# Interface swaps in a minibinder against septicolysin

The starting design was a 90-residue helical minibinder modelled against a helical surface of septicolysin from Succinivibrio.

Target sequence: MTLAEALMERAELKAKISAVSERIEDNILVQDNEAPGEDPKELLPELSSSIQRLRVLISQINRTNCITLIDGESLTDLIARRDCLMLEISSYKDFTETSRRSTDRARGSEIKIRPCIEVKELQKRLDTLSKELRELEVKLQRANWNTELIEG

Starting design: QELRFSRDAVERAAEKAFEAAASLENSPEEKEEAKKALSDMLDLFDKREKGGEDLTPKEVMEVLRELRRKEKSDAAEEFILLFLGGLFRQ

In silico complex, binder last:
Amino acid sequence: MTLAEALMERAELKAKISAVSERIEDNILVQDNEAPGEDPKELLPELSSSIQRLRVLISQINRTNCITLIDGESLTDLIARRDCLMLEISSYKDFTETSRRSTDRARGSEIKIRPCIEVKELQKRLDTLSKELRELEVKLQRANWNTELIEG
Amino acid sequence: QELRFSRDAVERAAEKAFEAAASLENSPEEKEEAKKALSDMLDLFDKREKGGEDLTPKEVMEVLRELRRKEKSDAAEEFILLFLGGLFRQ
Repeated sequence: MTLAEALMERAELKAKISAVSERIEDNILVQDNEAPGEDPKELLPELSSSIQRLRVLISQINRTNCITLIDGESLTDLIARRDCLMLEISSYKDFTETSRRSTDRARGSEIKIRPCIEVKELQKRLDTLSKELRELEVKLQRANWNTELIEG
Repeated sequence: QELRFSRDAVERAAEKAFEAAASLENSPEEKEEAKKALSDMLDLFDKREKGGEDLTPKEVMEVLRELRRKEKSDAAEEFILLFLGGLFRQ
């Protein structure tokens, strides 16, 4: 299977585990002399099997990410760059918002407040980072779509 | 509670992916190619929703494979990949 299909199966397994856990919880307490609508003891093996499959799949995905190179970078490295770029973008959004608020207060305040970094400069950097993030995401997803999962 | 996607959730993800793809495009032609891919994607999802049920991950992937075969442009591929990342980010 491809790495993209493995990521899909991982998402499906997480949803299944949540659903089976809820069914067990809903049926674990019953009134005296009544049986549960579903026997939770029969659901426990399904939960355990699904978690074991998820563990194997996570290990296979992580292994595939470490050894797959795109332009000399592993998928692990690309994911780290994407995550840190997302963090930087989030930070610059906050800086831009704060800089705009300082300008607004200067209009209505007796105390003169000015931004030490111009909103224009922050926005220019944010636009550059946002483009880099989108390019990196396309590169990562193309790799996910075209890479075979290492199942060994 | 199987993992499923409502038509509204898919549409919102597709619109976000289009906005991201359009920001990468340098020409009106490339933007129109991405816009056509968005329209075709939503039409394909509408066809699969005829039973009134939310879409499974497999149905979403089938739509993406069909769209990839139909839309050969780099702009459409970038849109598809950004959409995939929005739903199945690692």

Binder helix 1 lay against target Arg134, helix 3 covered target Met8 and Trp145, and helix 4 ran along target residues 137 to 145. The binder's C-terminal loop reached target Leu7, Asn65 and Asn144.

All structures and binding changes were computed predictions, unconfirmed by measurement. Each round applied swaps to the best design so far, called the reference.

## Round 1: Asp74Glu and Gln90Asn

Binder Asp74, in helix 4, had no steady contact, while terminal Gln90 touched target Leu7 and Ile79 and hydrogen-bonded to Asn65 and Asn144. Taken together, the swaps appeared to favor predicted binding, and both were carried forward.

Glu74 replaced binder Glu77 in a salt bridge with target Arg142. Asn90 kept its predecessor's contacts and added a backbone hydrogen bond to target Arg82, while binder Arg89 gained one to target Arg10. The shorter amide may have seated the tail more closely.

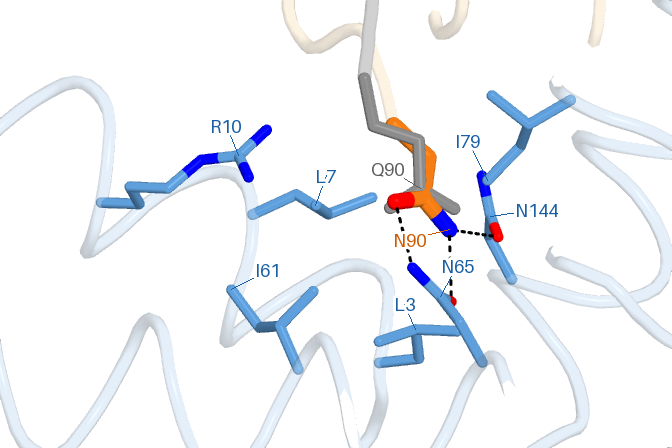
Gln90Asn, with the old side chain gray, the new one orange, and target residues including Leu7, Asn65 and Asn144 blue. These views use one predicted model apiece and draw its polar contacts as dashes; some don't hold up in repeat predictions, and the text doesn't count them.

## Round 2: Pro57Gln and Leu82Glu

Binder Pro57 rested on target Met8 and Glu12, and binder Leu82 on target Glu137 and Val138. The variant's predicted engagement with the target faded sharply, and the reference stood.

No reliable pose emerged. A carboxylate near target Glu137 could have been repelled, but that remained conjecture.

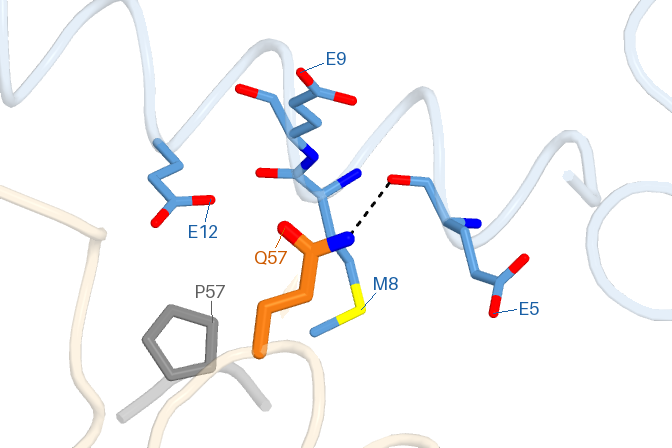
Pro57Gln with target Glu5, Met8, Glu9 and Glu12.

## Round 3: Leu24Phe, Met61Ala and Leu81Met

Binder Leu24 touched target Lys131, Arg134 and Glu135; Met61 spanned target Met8 and Trp145; and Leu81 met target Gln141 and Arg142. The swaps left a much weaker predicted binder and were discarded.

Phe24 made no steady contact and Ala61 lost target Trp145, although Met81 added target Val138. Lost packing at positions 24 and 61 probably outweighed the gains.

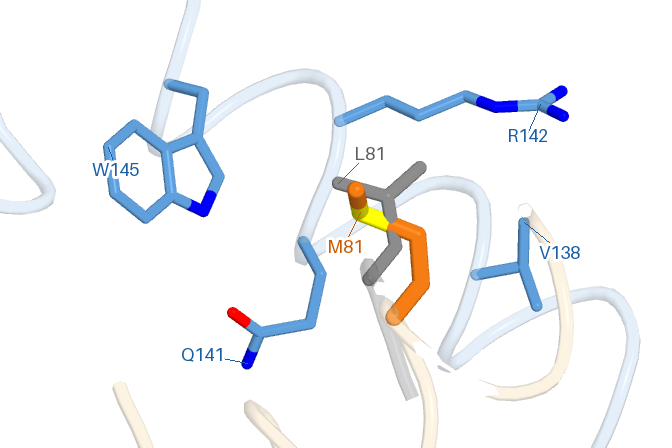
Leu81Met with target Val138, Gln141, Arg142 and Trp145.

## Round 4: Gln1Phe, Glu78Tyr and Leu82Trp

Binder Gln1 grazed target Ala15 and Ala19. In helix 4, Glu78 and Leu82 shared target Val138, with Leu82 also reaching Glu137. The modelled hold on the target became looser, and the reference stayed.

All the aromatics found contacts, Trp82 adding target Arg134, but binder Ala20 and Leu24 lost packing. Extra bulk on helix 4 may have displaced helix 1.

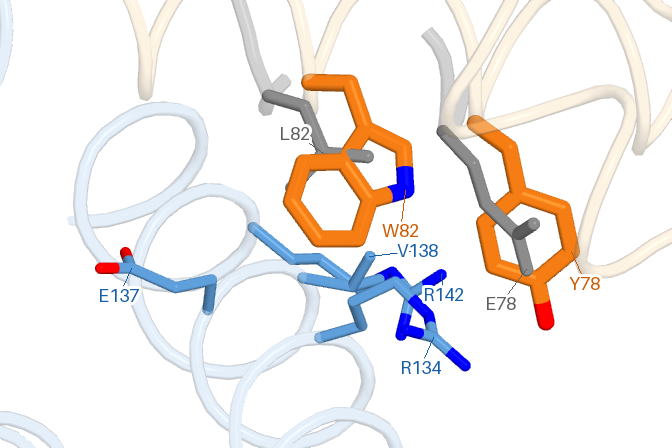
Leu82Trp and Glu78Tyr with target Arg134, Glu137, Val138 and Arg142.

## Round 5: Leu24Val and Asn90Gly

Binder Leu24 lay across target Lys131, Arg134 and Glu135, while Asn90 hydrogen-bonded to target Asn65, Arg82 and Asn144. Judged against the reference, the effect was a reduction in predicted binding, and neither swap was kept.

Neither smaller residue held a steady contact, and binder Arg89 lost its backbone bond to target Arg10. Valine probably lacked reach, while glycine offered no side chain to secure the tail.

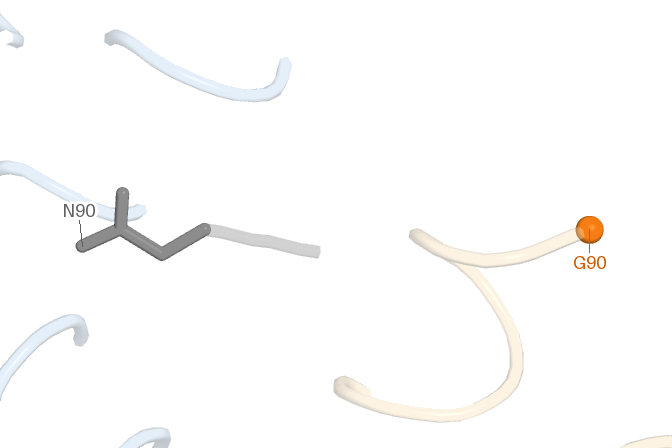
Asn90Gly, with the old binder laid onto the new pose.

## Round 6: Gln1Tyr, Ser23Glu and Arg89Lys

Binder Gln1 skimmed target Ala15 and Ala19, Ser23 hydrogen-bonded to target Arg134, and Arg89 leaned on target Arg82 despite their like charges. The prediction was that this variant might well bind less tightly than the reference, and it was dropped.

Tyr1 settled on the target alanines and Glu23 formed a salt bridge with Arg134. However, Lys89 kept only the backbone bond to target Arg10, and binder Leu24 lost target Lys131. The lost packing may have mattered more than the improved charge pairing.

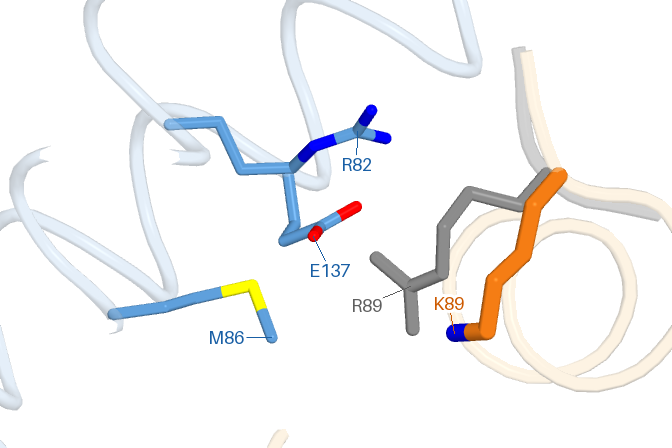
Arg89Lys with target Arg82, Met86 and Glu137.

## Round 7: Gln1Gly, Ser23Ala and Ile80Leu

Binder Gln1 only brushed the target, Ser23 bonded to target Arg134, and Ile80 in helix 4 had no steady contact. As a set, the swaps appeared to favor predicted binding, and all entered the reference.

Ala23 traded the hydrogen bond for packing against Arg134, and binder Glu77 again paired with target Arg142. Gly1 and Leu80 made no steady contact. Alanine may have stabilized helix 1, but the contacts did not clearly explain the gain.

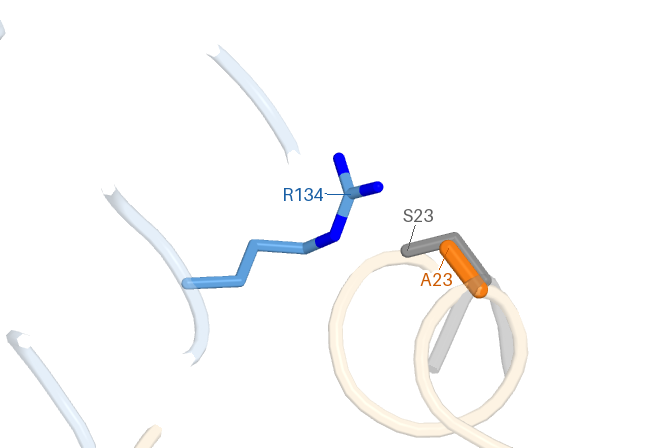
Ser23Ala with target Arg134.

## Round 8: Leu64Val, Gly85Asp and Phe88Ile

Binder Leu64 touched target Trp145, Gly85 grazed target Glu137 and Gln141, and Phe88 covered target Leu7, Met8 and Ala11. Computed engagement fell steeply, and the swaps were discarded.

Val64 still reached Trp145, but Asp85 placed a negative charge beside Glu137. Ile88 lost Leu7 and Ala11 while gaining a backbone bond to Gln141. Repulsion and reduced hydrophobic cover were both plausible causes.

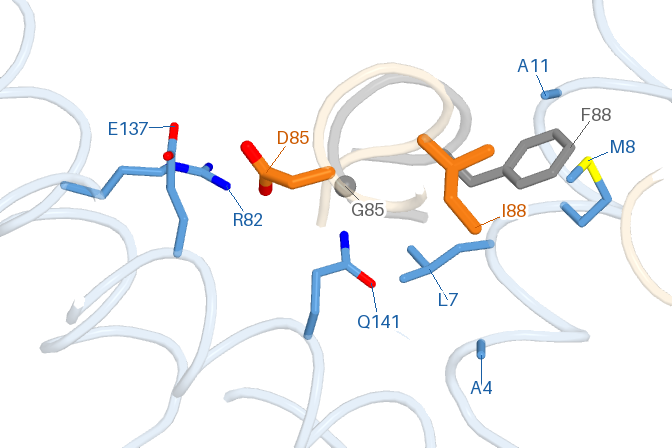
Phe88Ile and Gly85Asp with target residues including Leu7, Met8, Glu137 and Gln141.

## Round 9: Leu3Val and Leu24Asp

Binder Leu3 sat on target Ala11 and Glu12, and binder Leu24 on target Arg134 and Glu135. Swapping both left a far weaker predicted binder, so the leucines stayed.

Val3 kept only Glu12, Asp24 had no steady contact, and binder Ala23 lost Arg134. Like phenylalanine and valine, aspartate did not reproduce the packing at position 24, suggesting that leucine's shape mattered there.

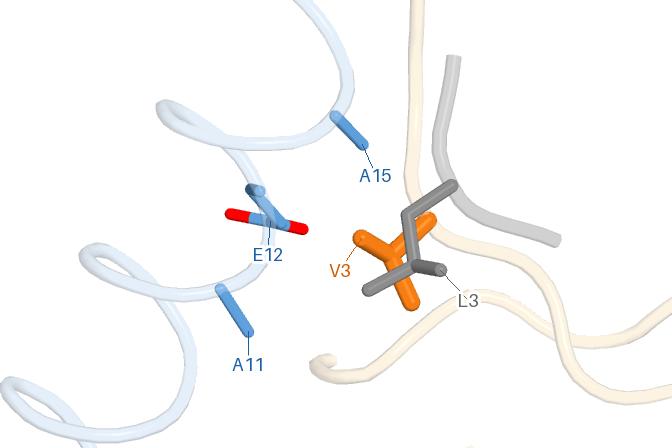
Binder Leu3Val with target Ala11, Glu12 and Ala15.

## Round 10: Glu74Asp and Asn90Lys

Binder Glu74 paired with target Arg142, and Asn90 sat among target Leu7, Asn65, Ile79 and Asn144. The change loosened the predicted hold and was not adopted.

Neither new residue kept a steady contact, and the backbone bond from binder Arg89 to target Arg10 disappeared. As with glycine, losing the terminal amide seemed to unsettle the tail, though that swap was not isolated.

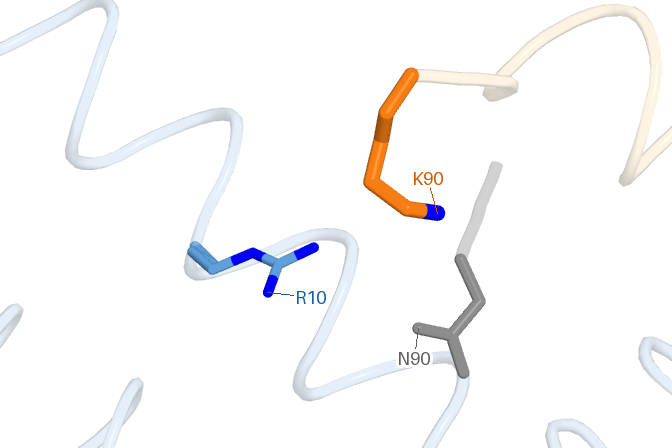
Asn90Lys with target Arg10, the old binder laid onto the new pose.

## Round 11: Glu25Gln and Leu84Phe

Binder Glu25, in a loop, had no steady contact, while Leu84 in helix 4 touched target Trp145. Against the reference, the effect on predicted binding was an improvement, and both swaps were carried forward.

Phe84 kept Trp145 and reached target Ala4, while Gln25 remained unengaged. Binder Arg89 gained a salt bridge with target Asp83, and binder Glu77 lost its own. The larger ring probably filled the nonpolar space beside Trp145 better.

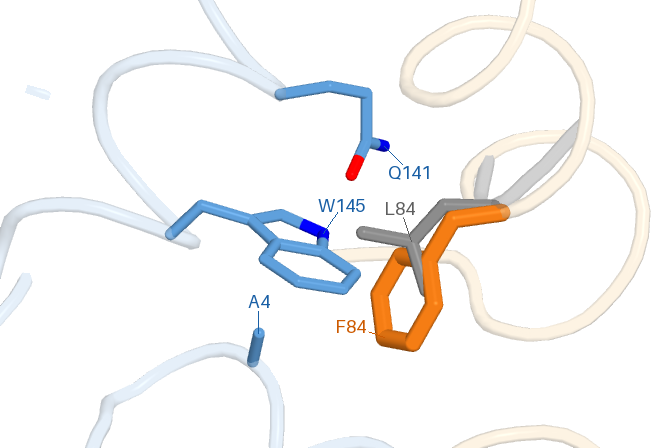
Leu84Phe with target Ala4, Gln141 and Trp145.

## Round 12: Ala23Trp, Met61Asp and Leu82His

Binder Ala23 touched target Arg134, Met61 touched target Met8 and Trp145, and Leu82 touched target Val138. The variant was expected to bind far less tightly than the reference and was set aside.

It could not be placed with confidence, so no contacts explained the result. Crowding at position 23 or a buried charge at 61 were possibilities.

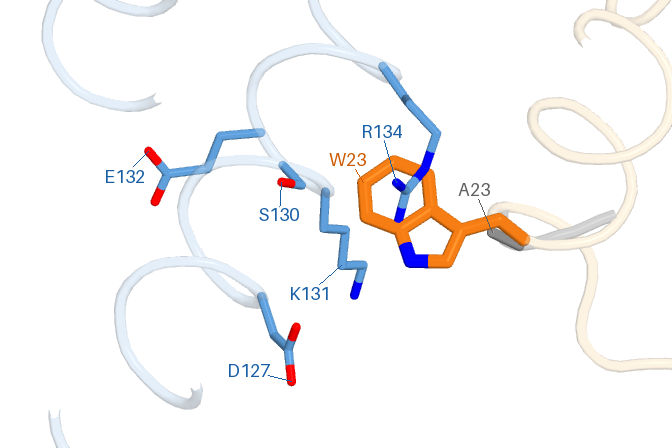
Ala23Trp, laid onto the earlier design's pose, with target residues including Ser130, Lys131 and Arg134.

## Round 13: Gly1Trp, Lys58Tyr and Leu80Tyr

Binder Gly1 brushed target Lys16, Lys58 grazed target Met8 and Glu12, and Leu80 now rested on target Trp145. Together, the swaps appeared to disfavor predicted binding, and none was kept.

Trp1 spread over target Ala15, Lys16 and Ala19, but neither tyrosine made steady contact. Packing at the rim apparently did not offset the loss at Trp145.

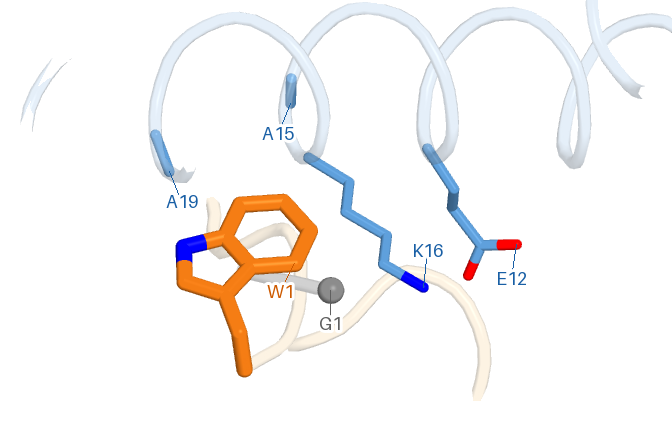
Gly1Trp with target Glu12, Ala15, Lys16 and Ala19, the old binder laid onto the new pose.

## Round 14: Pro57Ile, Glu74Leu and Phe84Leu

Binder Pro57 met target Met8 and Glu12, Glu74 paired with target Arg142, and Phe84 covered target Ala4 and Trp145. Modelled engagement faded, leaving the reference unchanged.

Ile57 lost Met8, Leu84 lost Ala4, and binder Leu81 slipped off Trp145. Leu74 scarcely reached Arg142, which paired with binder Glu77 instead. Thinner hydrophobic packing was a likely cause.

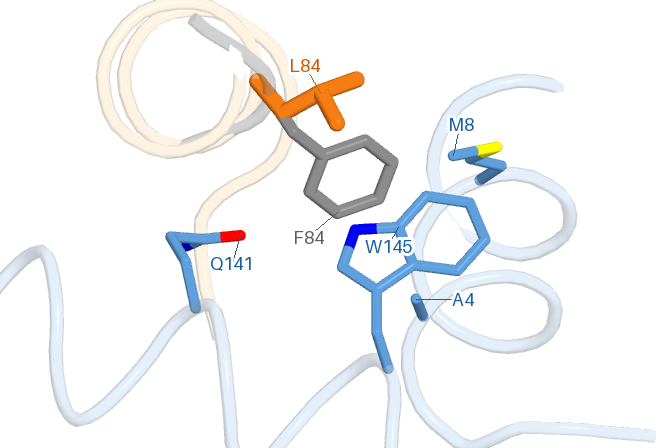
Phe84Leu with target Ala4, Met8, Gln141 and Trp145.

## Round 15: Leu64Tyr, Arg68Ile and Arg89Trp

Binder Leu64 and Arg68 lay against target Trp145, while Arg89 touched target Arg82 and Met86 and paired with Asp83. The swaps left a weaker predicted binder and were dropped.

Tyr64 added a hydrogen bond to Trp145, but binder Ile68, Leu80 and Leu81 no longer packed against that residue. Trp89 kept its packing without the salt bridge. Disturbing the cluster around Trp145 may have cost more than the new bond returned.

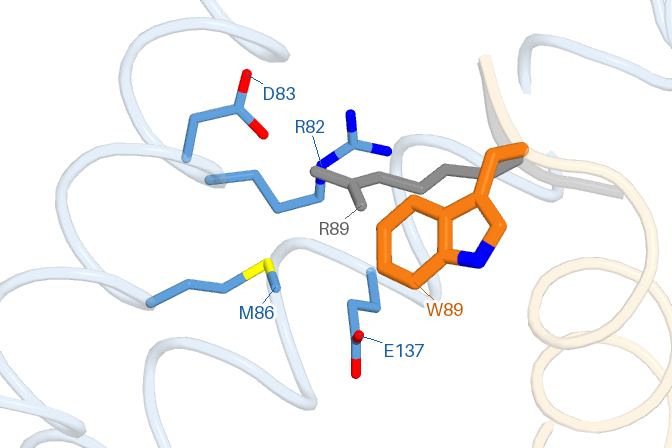
Arg89Trp with target Arg82, Asp83, Met86 and Glu137.

## Round 16: Leu82Phe and Arg89Leu

Binder Leu82 rested on target Val138, and Arg89 engaged target Arg10, Arg82, Asp83 and Met86. The computed hold became much looser, and the reference stood.

Phe82 added target Arg134 and Glu137, but Leu89 kept only the backbone bond to Arg10, and binder Arg68 lost target Trp145. Arginine's combination of reach and charge was probably missed, although bulk at binder position 82 could also have contributed.

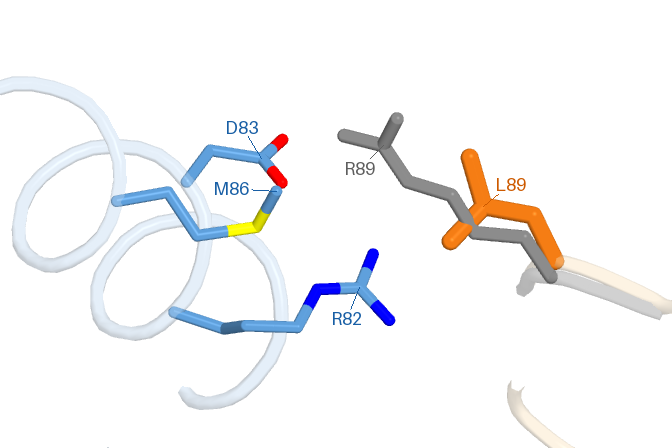
Arg89Leu with target Arg82, Asp83 and Met86.

## Round 17: Met61Gln, Arg68Lys and Phe88Val

Binder Met61 spanned target Met8 and Trp145, Arg68 also touched Trp145, and Phe88 covered target Leu7, Met8 and Ala11. Relative to the reference, predicted binding was reduced, and the swaps were not kept.

Lys68 still touched Trp145, but Gln61 and binder Leu80 lost it, and Val88 lost Ala11. A polar residue and a smaller one probably covered this hydrophobic patch less well.

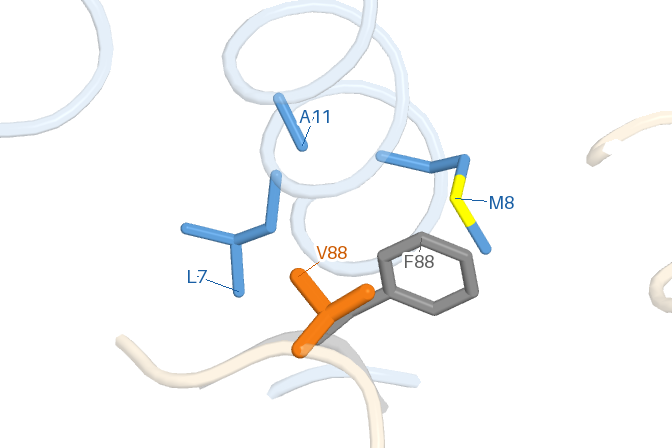
Phe88Val with target Leu7, Met8 and Ala11.

## Round 18: Arg65Gln and Glu74Arg

Binder Arg65 and Glu74 formed salt bridges with target Glu5 and Arg142, respectively. The variant was predicted to bind about as tightly as the reference, which was retained.

Both bridges vanished and Arg74 made no steady contact, but Gln65 touched target Trp145 and binder Glu77 paired with Arg142. These bridges therefore seemed replaceable.

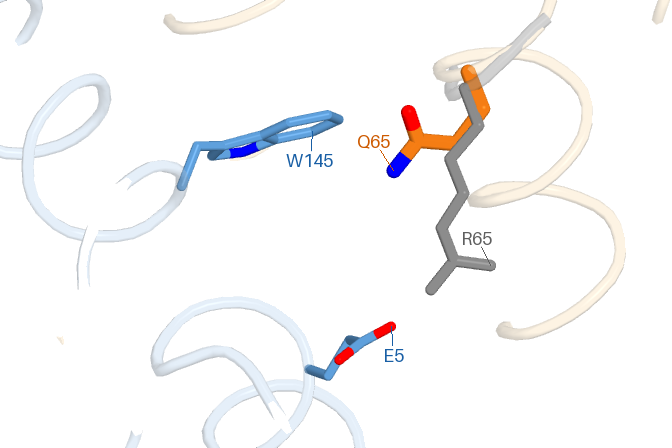
Arg65Gln with target Glu5 and Trp145.

## The final design and what the target wants

The best design came from round 11 and carried Gln1Gly, Ser23Ala, Glu25Gln, Asp74Glu, Ile80Leu, Leu84Phe and Gln90Asn. Its predicted binding was far better than the starting design's, with a confidently modelled interface.

Final design: GELRFSRDAVERAAEKAFEAAAALQNSPEEKEEAKKALSDMLDLFDKREKGGEDLTPKEVMEVLRELRRKEKSEAAEEFLLLFFGGLFRN

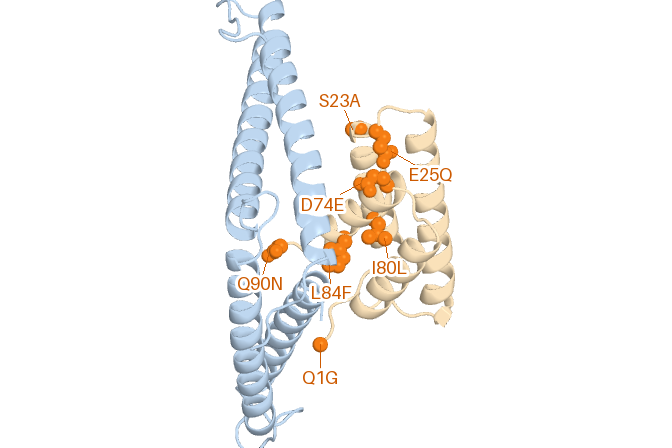
The final complex, with the target pale blue, the binder pale orange and side chains that differ from the start as orange spheres.

Because swaps came in groups, preferences at single positions remained inferences. The predictions favored broad hydrophobic cover of target Trp145 and the neighboring Ala4, Leu7 and Met8, supplied by binder Pro57, Met61, Leu64, Leu80, Leu81, Phe84 and Phe88. Around target Arg134 and Val138 they favored modest aliphatic side chains: alanine at binder position 23 and leucine at 24 and 82.

In the binder's tail, they favored arginine at 89, reaching target Asp83 and Met86, and a short amide at 90, bonding to target Asn65 and Asn144. Glutamate at either binder position 74 or 77 could serve target Arg142.

The predictions disfavored variants with acids at binder positions 24, 61, 82 or 85, smaller side chains at 3, 84 or 88, or aromatics at 1 or 82. Added contacts at the rim generally did not compensate for disturbed packing or a loosened tail.